Engineer: The target is a surface-adhesin protein E-like domain-containing protein from Nitrosomonadaceae.

Target sequence: MRKIVLMILLTLVNSNAVAEWTQVGSKNQETDLTLYVDYETIQKKDDNARMWSLVDFETMQEEKTEPFSAKTHHEYECKNEKIKQLFYSLYNESMGGGTMTYSNSDAHEWASVLHKSQDEVLLKIACGKQI

Starting minibinder: MTLLEQLMEEAERLAERLEEMLESGEYDIDELDEESNKLMEYLFRIYANVSDSDLDDEEREEMLDLYRRMKKIMREVRKKKREARKRQ

Predicted structure:
């Protein structure tokens, strides 16, 4: 994990284009889900913020792990601590790799962000609040 | 009804439908794929919305069981997609 973070930092120094996923917290031990954010996608306007996040996921087939990943675009109301999904996409490889196999841009309603949830961590990052 | 309860109910209905489709063999491969991806989206929303302080042990285990059930469905759908490609 520390070697992965070092590799990401090195690519940030040399990169001018591609999404840079930074791991947020540790891998969930019960689900094997790992959360990432792209800090360069944070856009703030008035009390609202938008940000892309990614979740890595895998499943087992014939004793082998098979990866998936999902990218989500959210909007946040920073004062009221609300979140709204704007776009969801699923990929058949880790870290947004391979082919996009599914996407959803349906309008969602604002939802309250629960204390100690992943959504709270994402809101704090997007809104520049202390984690 | 809370958002989490709504998401759990929708995910359970999708899982049951997908399992019935897989068991019967009566499905369009594109429909099977689309529905399984909707199920995965609900899974990610569920886990993003969960707080450890809001769940007791029974509720947490129910969510984990749903997660494991969804992973099994996704594996079977991927297998069926591979089999469908070989028949072309």
């Amino acid at each position: 994990m520390r070697k992965i973070v070092l590799m990401i930092l090195l690519t940030l120094v040399n990169s001018n284009a591609v999404a840079e996923w930074t791991q947020v917290g540790s891998k969930n031990q019960e689900t094997d889900l790992t959360l990432y954010v792209d800090y360069e996608t944070i856009q703030k306007k008035d009390d609202n913020a938008r940000m892309w996040s990614l979740v890595d996921f895998e499943t087992m087939q014939e004793e082998k792990t098979e990866p998936f990943s999902a990218k989500t675009h959210h909007e946040y109301e920073c004062k009221n601590e609300k979140i709204k999904q704007l776009f969801y996409s699923l990929y058949n490889e880790s870290m947004g790799g391979g082919t996009m196999t599914y996407s959803n841009s349906d309008a969602h309603e604002w939802a309250s962000v629960l204390h100690k949830s992943q959504d709270e961590v994402l809101l704090k990052i997007a809104c520049g609040k202390q984690i | 009804m809370t958002l989490l309860e709504q998401l759990m109910e929708e995910a359970e209905r999708l899982a049951e439908r997908l399992e019935e489709m897989l068991e019967s063999g009566e499905y369009d491969i594109d429909e099977l794929d689309e529905e399984s991806n909707k199920l995965m989206e609900y899974l990610f929303r569920i886990y993003a919305n969960v707080s450890d302080s809001d769940l007791d042990d029974e509720e947490r285990e129910e969510m984990l069981d749903l997660y494991r059930r969804m992973k099994k469905i996704m594996r079977e759908v991927r297998k069926k997609k591979r089999e469908a490609r070989k028949r072309q």

How does this design sit?

Analyst: Every structure and binding effect here is computed, not measured. The binder's second helix lies across the target's strands. Its Met40 and Phe44 meet a largely hydrophobic patch including target Phe57, Tyr88 and Leu90, while its Glu41 hydrogen-bonds to target Gln85, Tyr102 and Asn104. The following loop reaches target His115, and the third helix forms salt bridges with target Glu30 and Glu66.

Engineer: What happens with N37D and E41D?

Analyst: Predicted affinity falls sharply, and the binder cannot be placed reliably. Its Asn37 originally rests against target Leu90 and Tyr102. Adding charge there while shortening Glu41 may spoil the fit, though either mutation could be responsible.

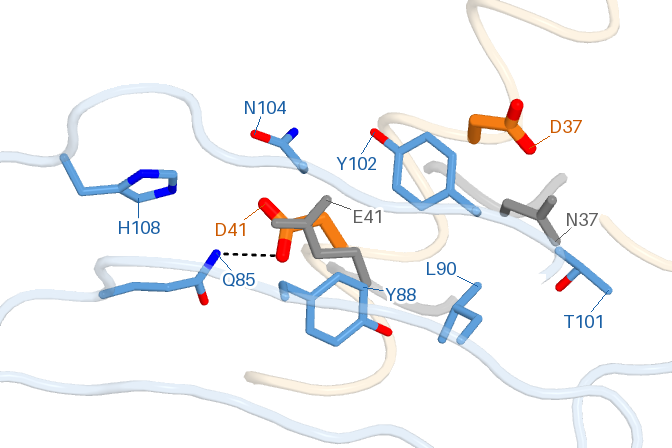
N37D and E41D near target Gln85, Leu90, Tyr102 and Asn104, with old side chains gray, new ones orange and target residues blue. In every panel, a dashed line is a polar contact in that particular model; only those that persist from model to model count as bonds in the text.

Engineer: And R60H with Y67F, in the third helix?

Analyst: Predicted binding is about level. Binder His60 replaces the salt bridge to target Glu30 with a hydrogen bond. Phe67 still touches target Thr31, but lacks the hydroxyl that bonded to its backbone. Neither original bond looks essential.

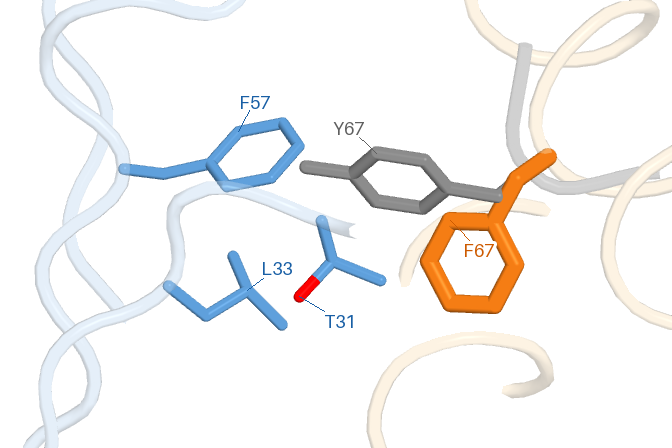
Y67F beside target Thr31, Leu33 and Phe57.

Engineer: What about K38W?

Analyst: It is a large predicted loss. Binder Lys38 only grazes target Tyr102, yet with tryptophan no dependable pose emerges. A bulky hydrophobic ring may be unsuited to this edge of the interface.

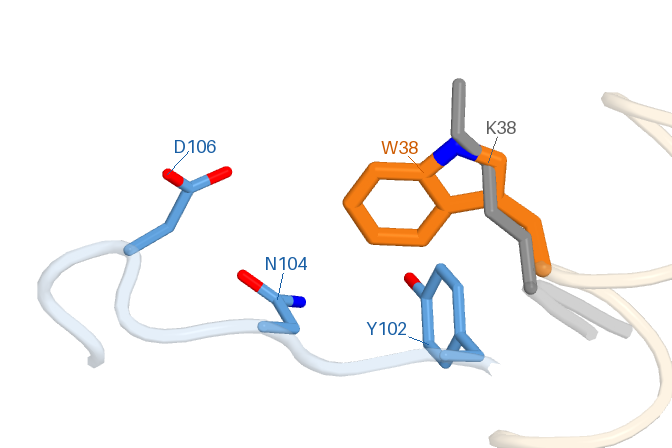
K38W near target Tyr102, Asn104 and Asp106.

Engineer: How do M74K and R75K fare?

Analyst: They are expected to hurt. Neither position touches the target consistently, before or after, so direct contacts don't explain it. The binder shifts, and its Ala48 loses a backbone hydrogen bond to target Asp119.

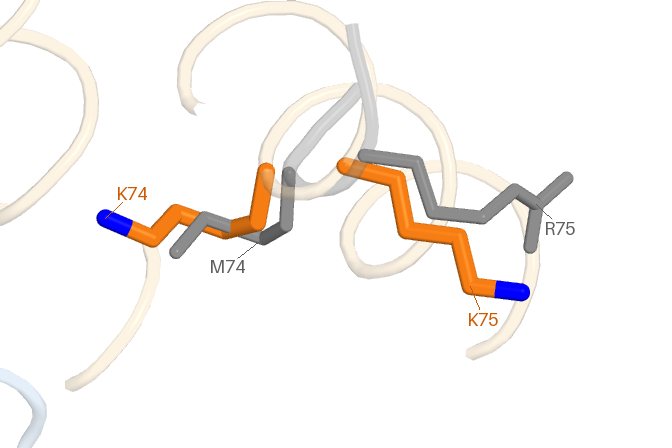
M74K and R75K, with the old binder laid onto the new pose and no target residue close enough to draw.

Engineer: Suppose we take D33N and N37E.

Analyst: That pair is predicted to diminish binding. Binder position 33 makes no lasting contact either way. Glu37 gives up asparagine's contact with target Leu90 and scarcely reaches Tyr102, perhaps because a charge is unwelcome beside the leucine.

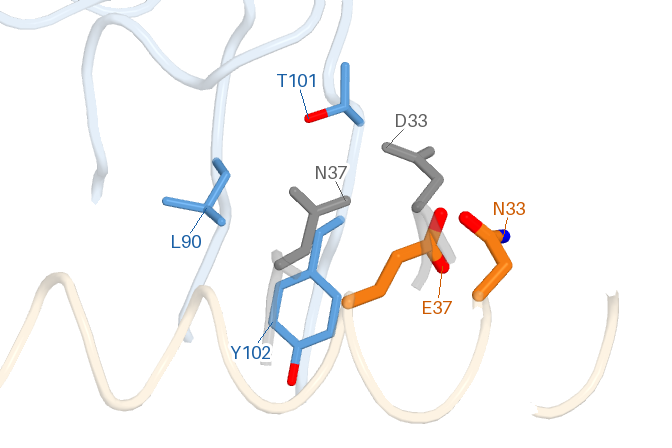
D33N and N37E near target Leu90, Thr101 and Tyr102.

Engineer: What do E41L and A48K do?

Analyst: Predicted affinity falls. Binder Leu41 still touches target Tyr88, but cannot make glutamate's hydrogen bonds. The pose moves, and Lys48 lies against target Gln118 without alanine's backbone bond to Asp119. Losing the polar network is a plausible cause, though the mutations aren't separated.

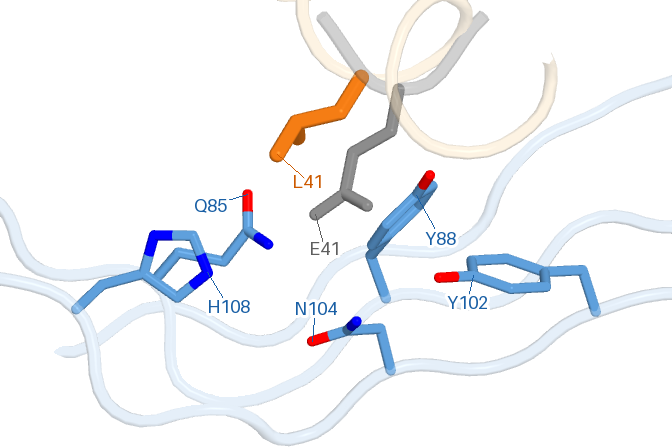
E41L among target Gln85, Tyr88, Tyr102 and Asn104.

Engineer: And S51F with K71Q?

Analyst: This variant is a predicted loss. In the binder's loop, Ser51 hydrogen-bonds to the backbone of target His115, whereas Phe51 sits against Asn28, Glu30 and Thr31 in a shifted pose. Binder position 71 goes from brushing target Thr59 to touching Met60. The loop may have lost an anchor.

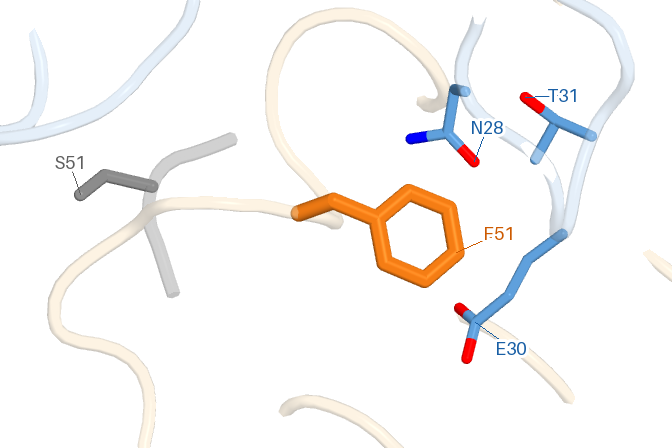
S51F near target Asn28, Glu30 and Thr31, with the old binder laid onto the new pose.

Engineer: What about E41G and F44A?

Analyst: Predicted affinity hardly changes. Binder Gly41 loses the hydrogen bonds, and Ala44 retains only target Phe57 from phenylalanine's patch. However, the binder repositions, and its Met1 and Leu3 form backbone bonds with target Ser112. Those may compensate, so the larger side chains could still matter in the original pose.

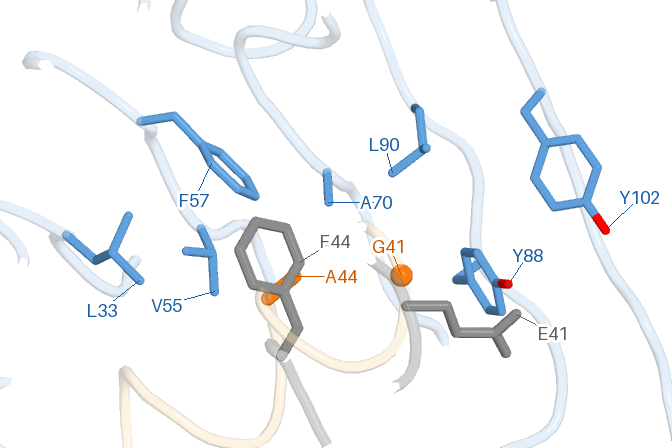
E41G and F44A facing target Val55, Phe57, Tyr88 and Leu90.

Engineer: How about K38D and S51D?

Analyst: Together they are expected to hurt. Binder Asp38 gains a hydrogen bond to target Tyr102, but Glu34 and Glu41 stop lying against that ring. Asp51 touches target Lys116 and forfeits serine's bond to His115. The new contacts apparently don't repay the old.

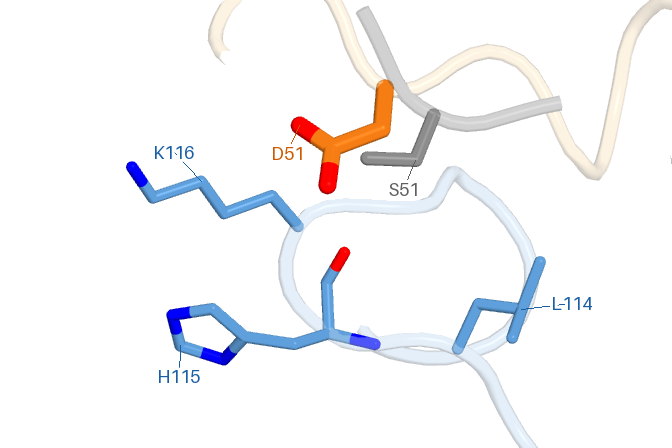
S51D beside target Leu114, His115 and Lys116.

Engineer: What comes of A48K with S53E?

Analyst: They are predicted to boost binding, and this becomes the best design so far. Binder Lys48 stretches along target Leu35, Val55 and Gln118 and hydrogen-bonds to Thr72, while its backbone bonds to both Gln118 and Asp119. Glu53 forms a salt bridge with target Lys116, where serine only skimmed His115. Filled space and paired charges could both contribute. The earlier loss with A48K came alongside E41L, in another pose.

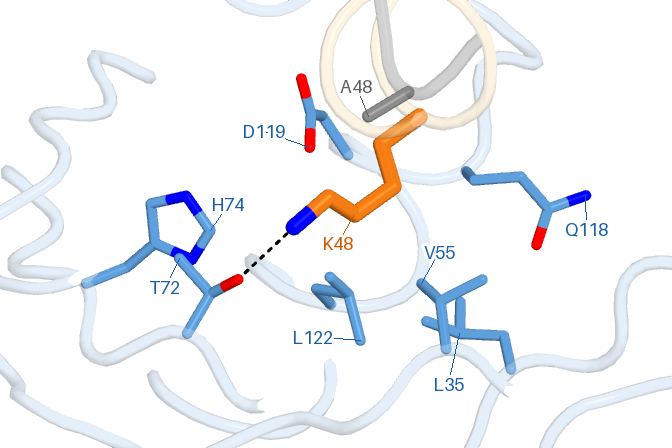
A48K among target Leu35, Val55, Thr72, Gln118 and Asp119.

Engineer: On that design, what does F44H do?

Analyst: Predicted affinity rises, so His44 is carried forward. Binder Phe44 contacts target Leu33, Val55, Phe68, Ala70 and Tyr88. Histidine sits against Leu33, Phe57 and Tyr88, and adds a hydrogen bond to that tyrosine. A ring that also offers a polar partner seems to suit this patch.

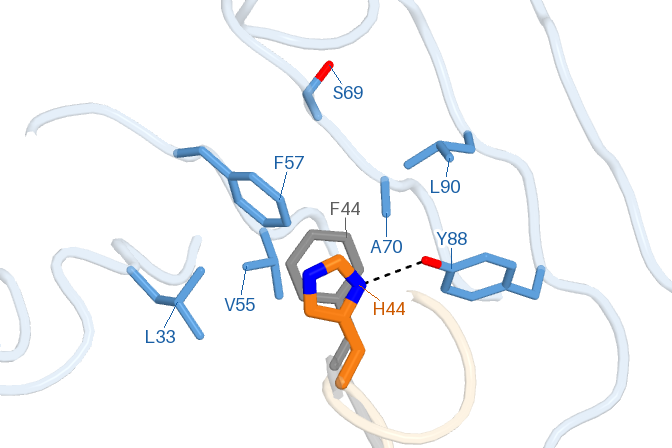
F44H near target Leu33, Val55, Phe57 and Tyr88.

Engineer: And Y47D?

Analyst: The prediction is essentially unchanged, and Tyr47 stays. That binder ring touches target Asn28, Leu33 and Gln118. Aspartate keeps Leu33 and hydrogen-bonds to Asn28, suggesting the ring is replaceable.

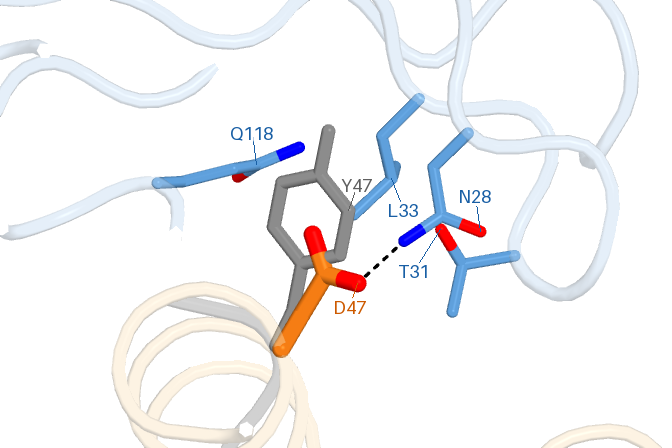
Y47D near target Asn28, Leu33 and Gln118.

Engineer: What about Y47I with Y67V?

Analyst: That is a predicted loss. Binder Ile47 keeps target Leu33 and picks up Thr31, but Val67 loses tyrosine's contact with both. Since phenylalanine was tolerated at 67, the missing ring there is a reasonable suspect, though it isn't isolated.

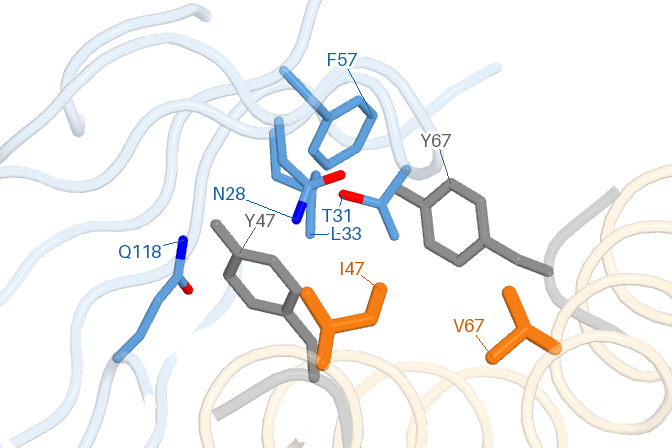
Y47I and Y67V near target Asn28, Thr31, Leu33 and Phe57.

Engineer: How does K38L fare?

Analyst: It is predicted to diminish binding greatly. Binder Lys38 now rests against target Tyr102, which leucine hardly reaches, and Ser51 trades its bond to target His115 for one to Lys116. These changes seem small for such a drop, but as with tryptophan, a hydrophobic replacement fares poorly.

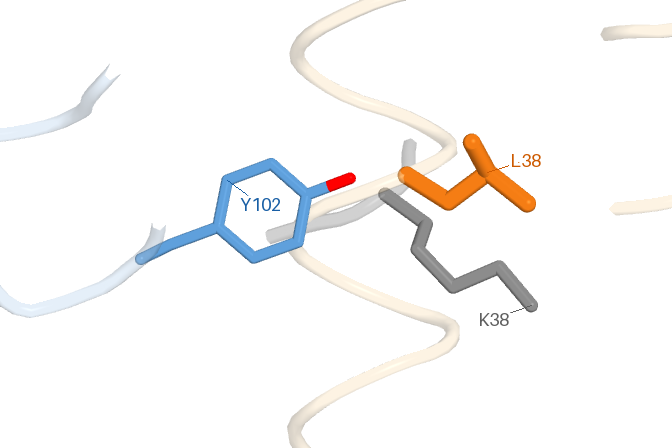
K38L beside target Tyr102.

Engineer: What happens with Y47A and K48M?

Analyst: The pair is expected to help, and becomes the best design so far. Binder Ala47 exchanges tyrosine's contacts for one with target Thr31. Met48 drops lysine's hydrogen bond to target Thr72, keeps the backbone bonds, and nestles among Leu35, Gln118, Asp119 and Leu122. An uncharged, flexible chain probably suits those leucines, and the smaller neighbor may give it room, but neither mutation is tested alone.

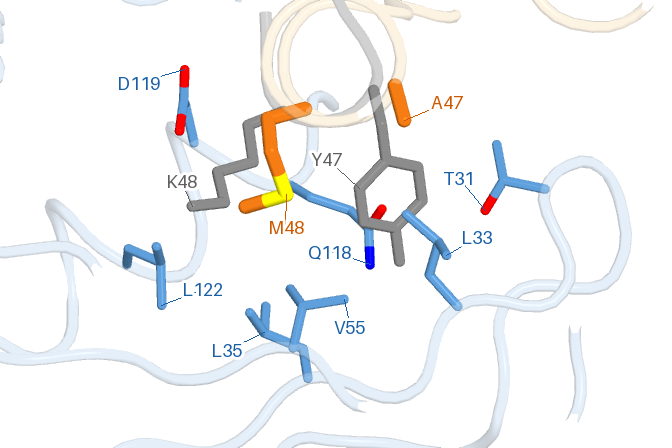
Y47A and K48M near target Thr31, Leu35, Gln118, Asp119 and Leu122.

Engineer: And K38E?

Analyst: Predicted affinity holds about steady, so Lys38 remains. Binder Glu38 makes only slight contact with target Tyr102, much as leucine did. That suggests a long polar side chain matters more here than the contact or the sign of the charge.

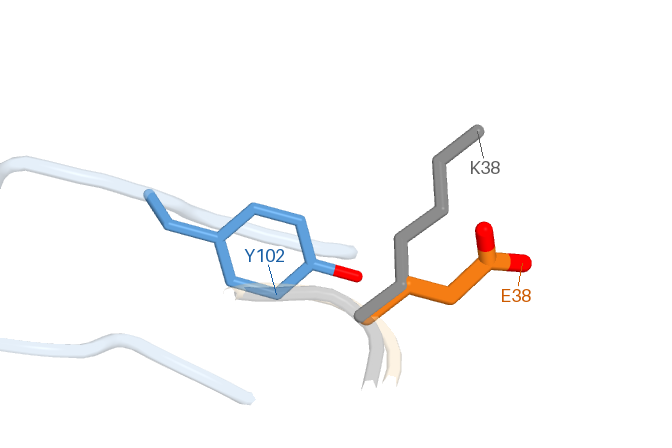
K38E beside target Tyr102.

Engineer: What do M40Y and S51T give?

Analyst: A large predicted loss. Binder Tyr40 keeps methionine's contacts with target Phe57 and Leu90 but swaps Pro67 for Met60. Thr51 preserves the bond to target His115 while losing Leu114, and binder Asp52 loses its backbone bond to target Lys116. Either the rigid ring or the branched threonine might disturb the fit.

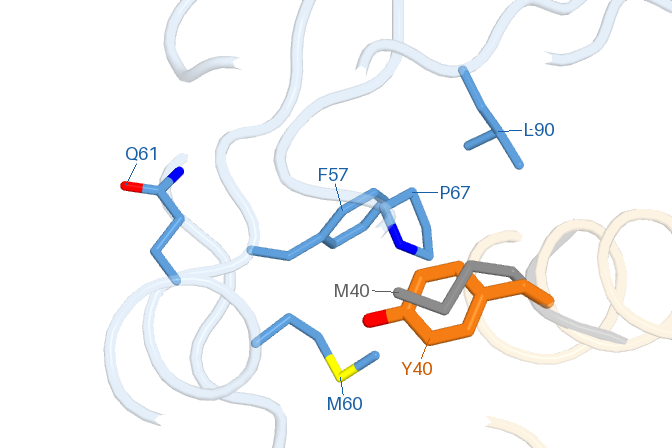
M40Y among target Phe57, Met60, Pro67 and Leu90.

Engineer: And M40Y with L3Y?

Analyst: Predicted affinity again falls steeply. In the binder's first helix, Tyr3 keeps leucine's contact with target Ala111 but loses Glu109. Tyr40 retains methionine's partners and even hydrogen-bonds to target Glu66, yet the loop's Asp52 bond disappears again. The shared M40Y is the likelier cause, although it never appears alone.

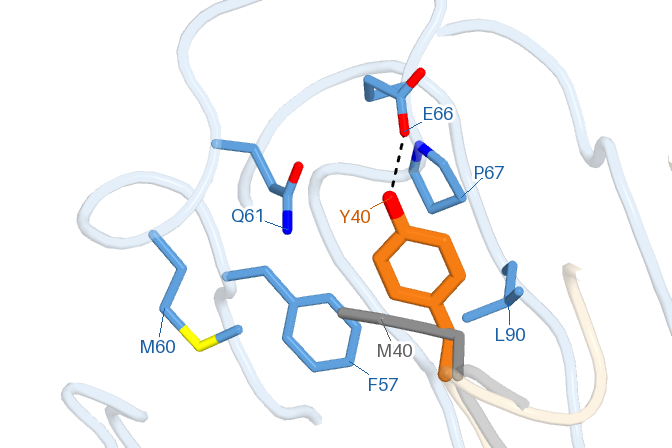
M40Y near target Phe57, Glu66, Pro67 and Leu90.

Engineer: What about N49K?

Analyst: It is expected to hurt. Binder Asn49 lightly touches target Leu114, Ser117 and Asp119, and lysine makes a salt bridge with Asp119. But binder Asp52 loses its bond to target Lys116, and Met40 leaves target Pro67. The charge pair may come at the expense of the surrounding fit.

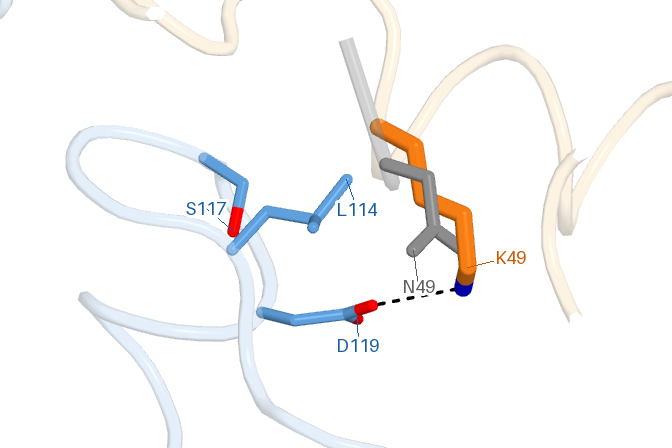
N49K near target Leu114, Ser117 and Asp119.

Engineer: Which design is best overall?

Analyst: The one carrying F44H, Y47A, A48M and S53E relative to the start. It has a confidently modelled interface and a large predicted gain over the starting design.

Final sequence: MTLLEQLMEEAERLAERLEEMLESGEYDIDELDEESNKLMEYLHRIAMNVSDEDLDDEEREEMLDLYRRMKKIMREVRKKKREARKRQ

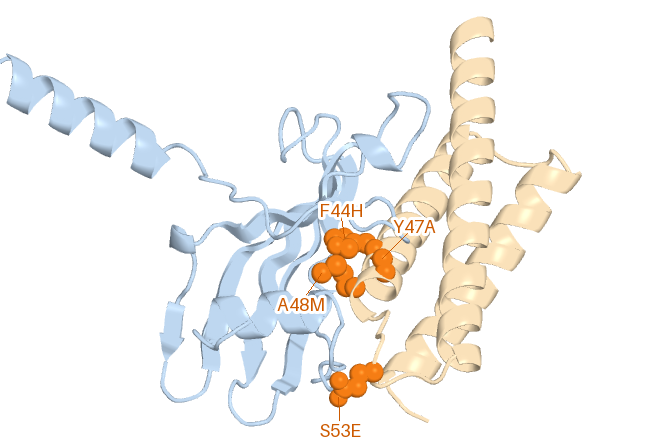
The whole final complex, with the target pale blue, the binder pale orange and side chains that differ from the start as orange spheres.

Engineer: So what does this target want from a binder?

Analyst: The predictions favor a helix laid across its strands, with a flexible Met40 against target Phe57 and Leu90, and a polar ring at 44 that bonds to target Tyr88. In this pose, binder Glu41 suits target Gln85, Tyr102 and Asn104, with neutral Asn37 and a long, charged residue at 38 nearby. They also favor a small residue at 47 paired with methionine at 48, which reaches target Leu35 and Leu122 while its backbone bonds to Gln118 and Asp119.

Beyond that helix, they favor binder Ser51 bonded to target His115, Glu53 near target Lys116, and an aromatic ring at 67 against target Thr31.

They argue against hydrophobic residues at binder position 38 and lysine at 49. Less certainly, since these came in pairs, they disfavor acids at 37, tyrosine at 40 and replacing Ser51. A new hydrogen bond or salt bridge often brings no predicted gain when contacts elsewhere are lost.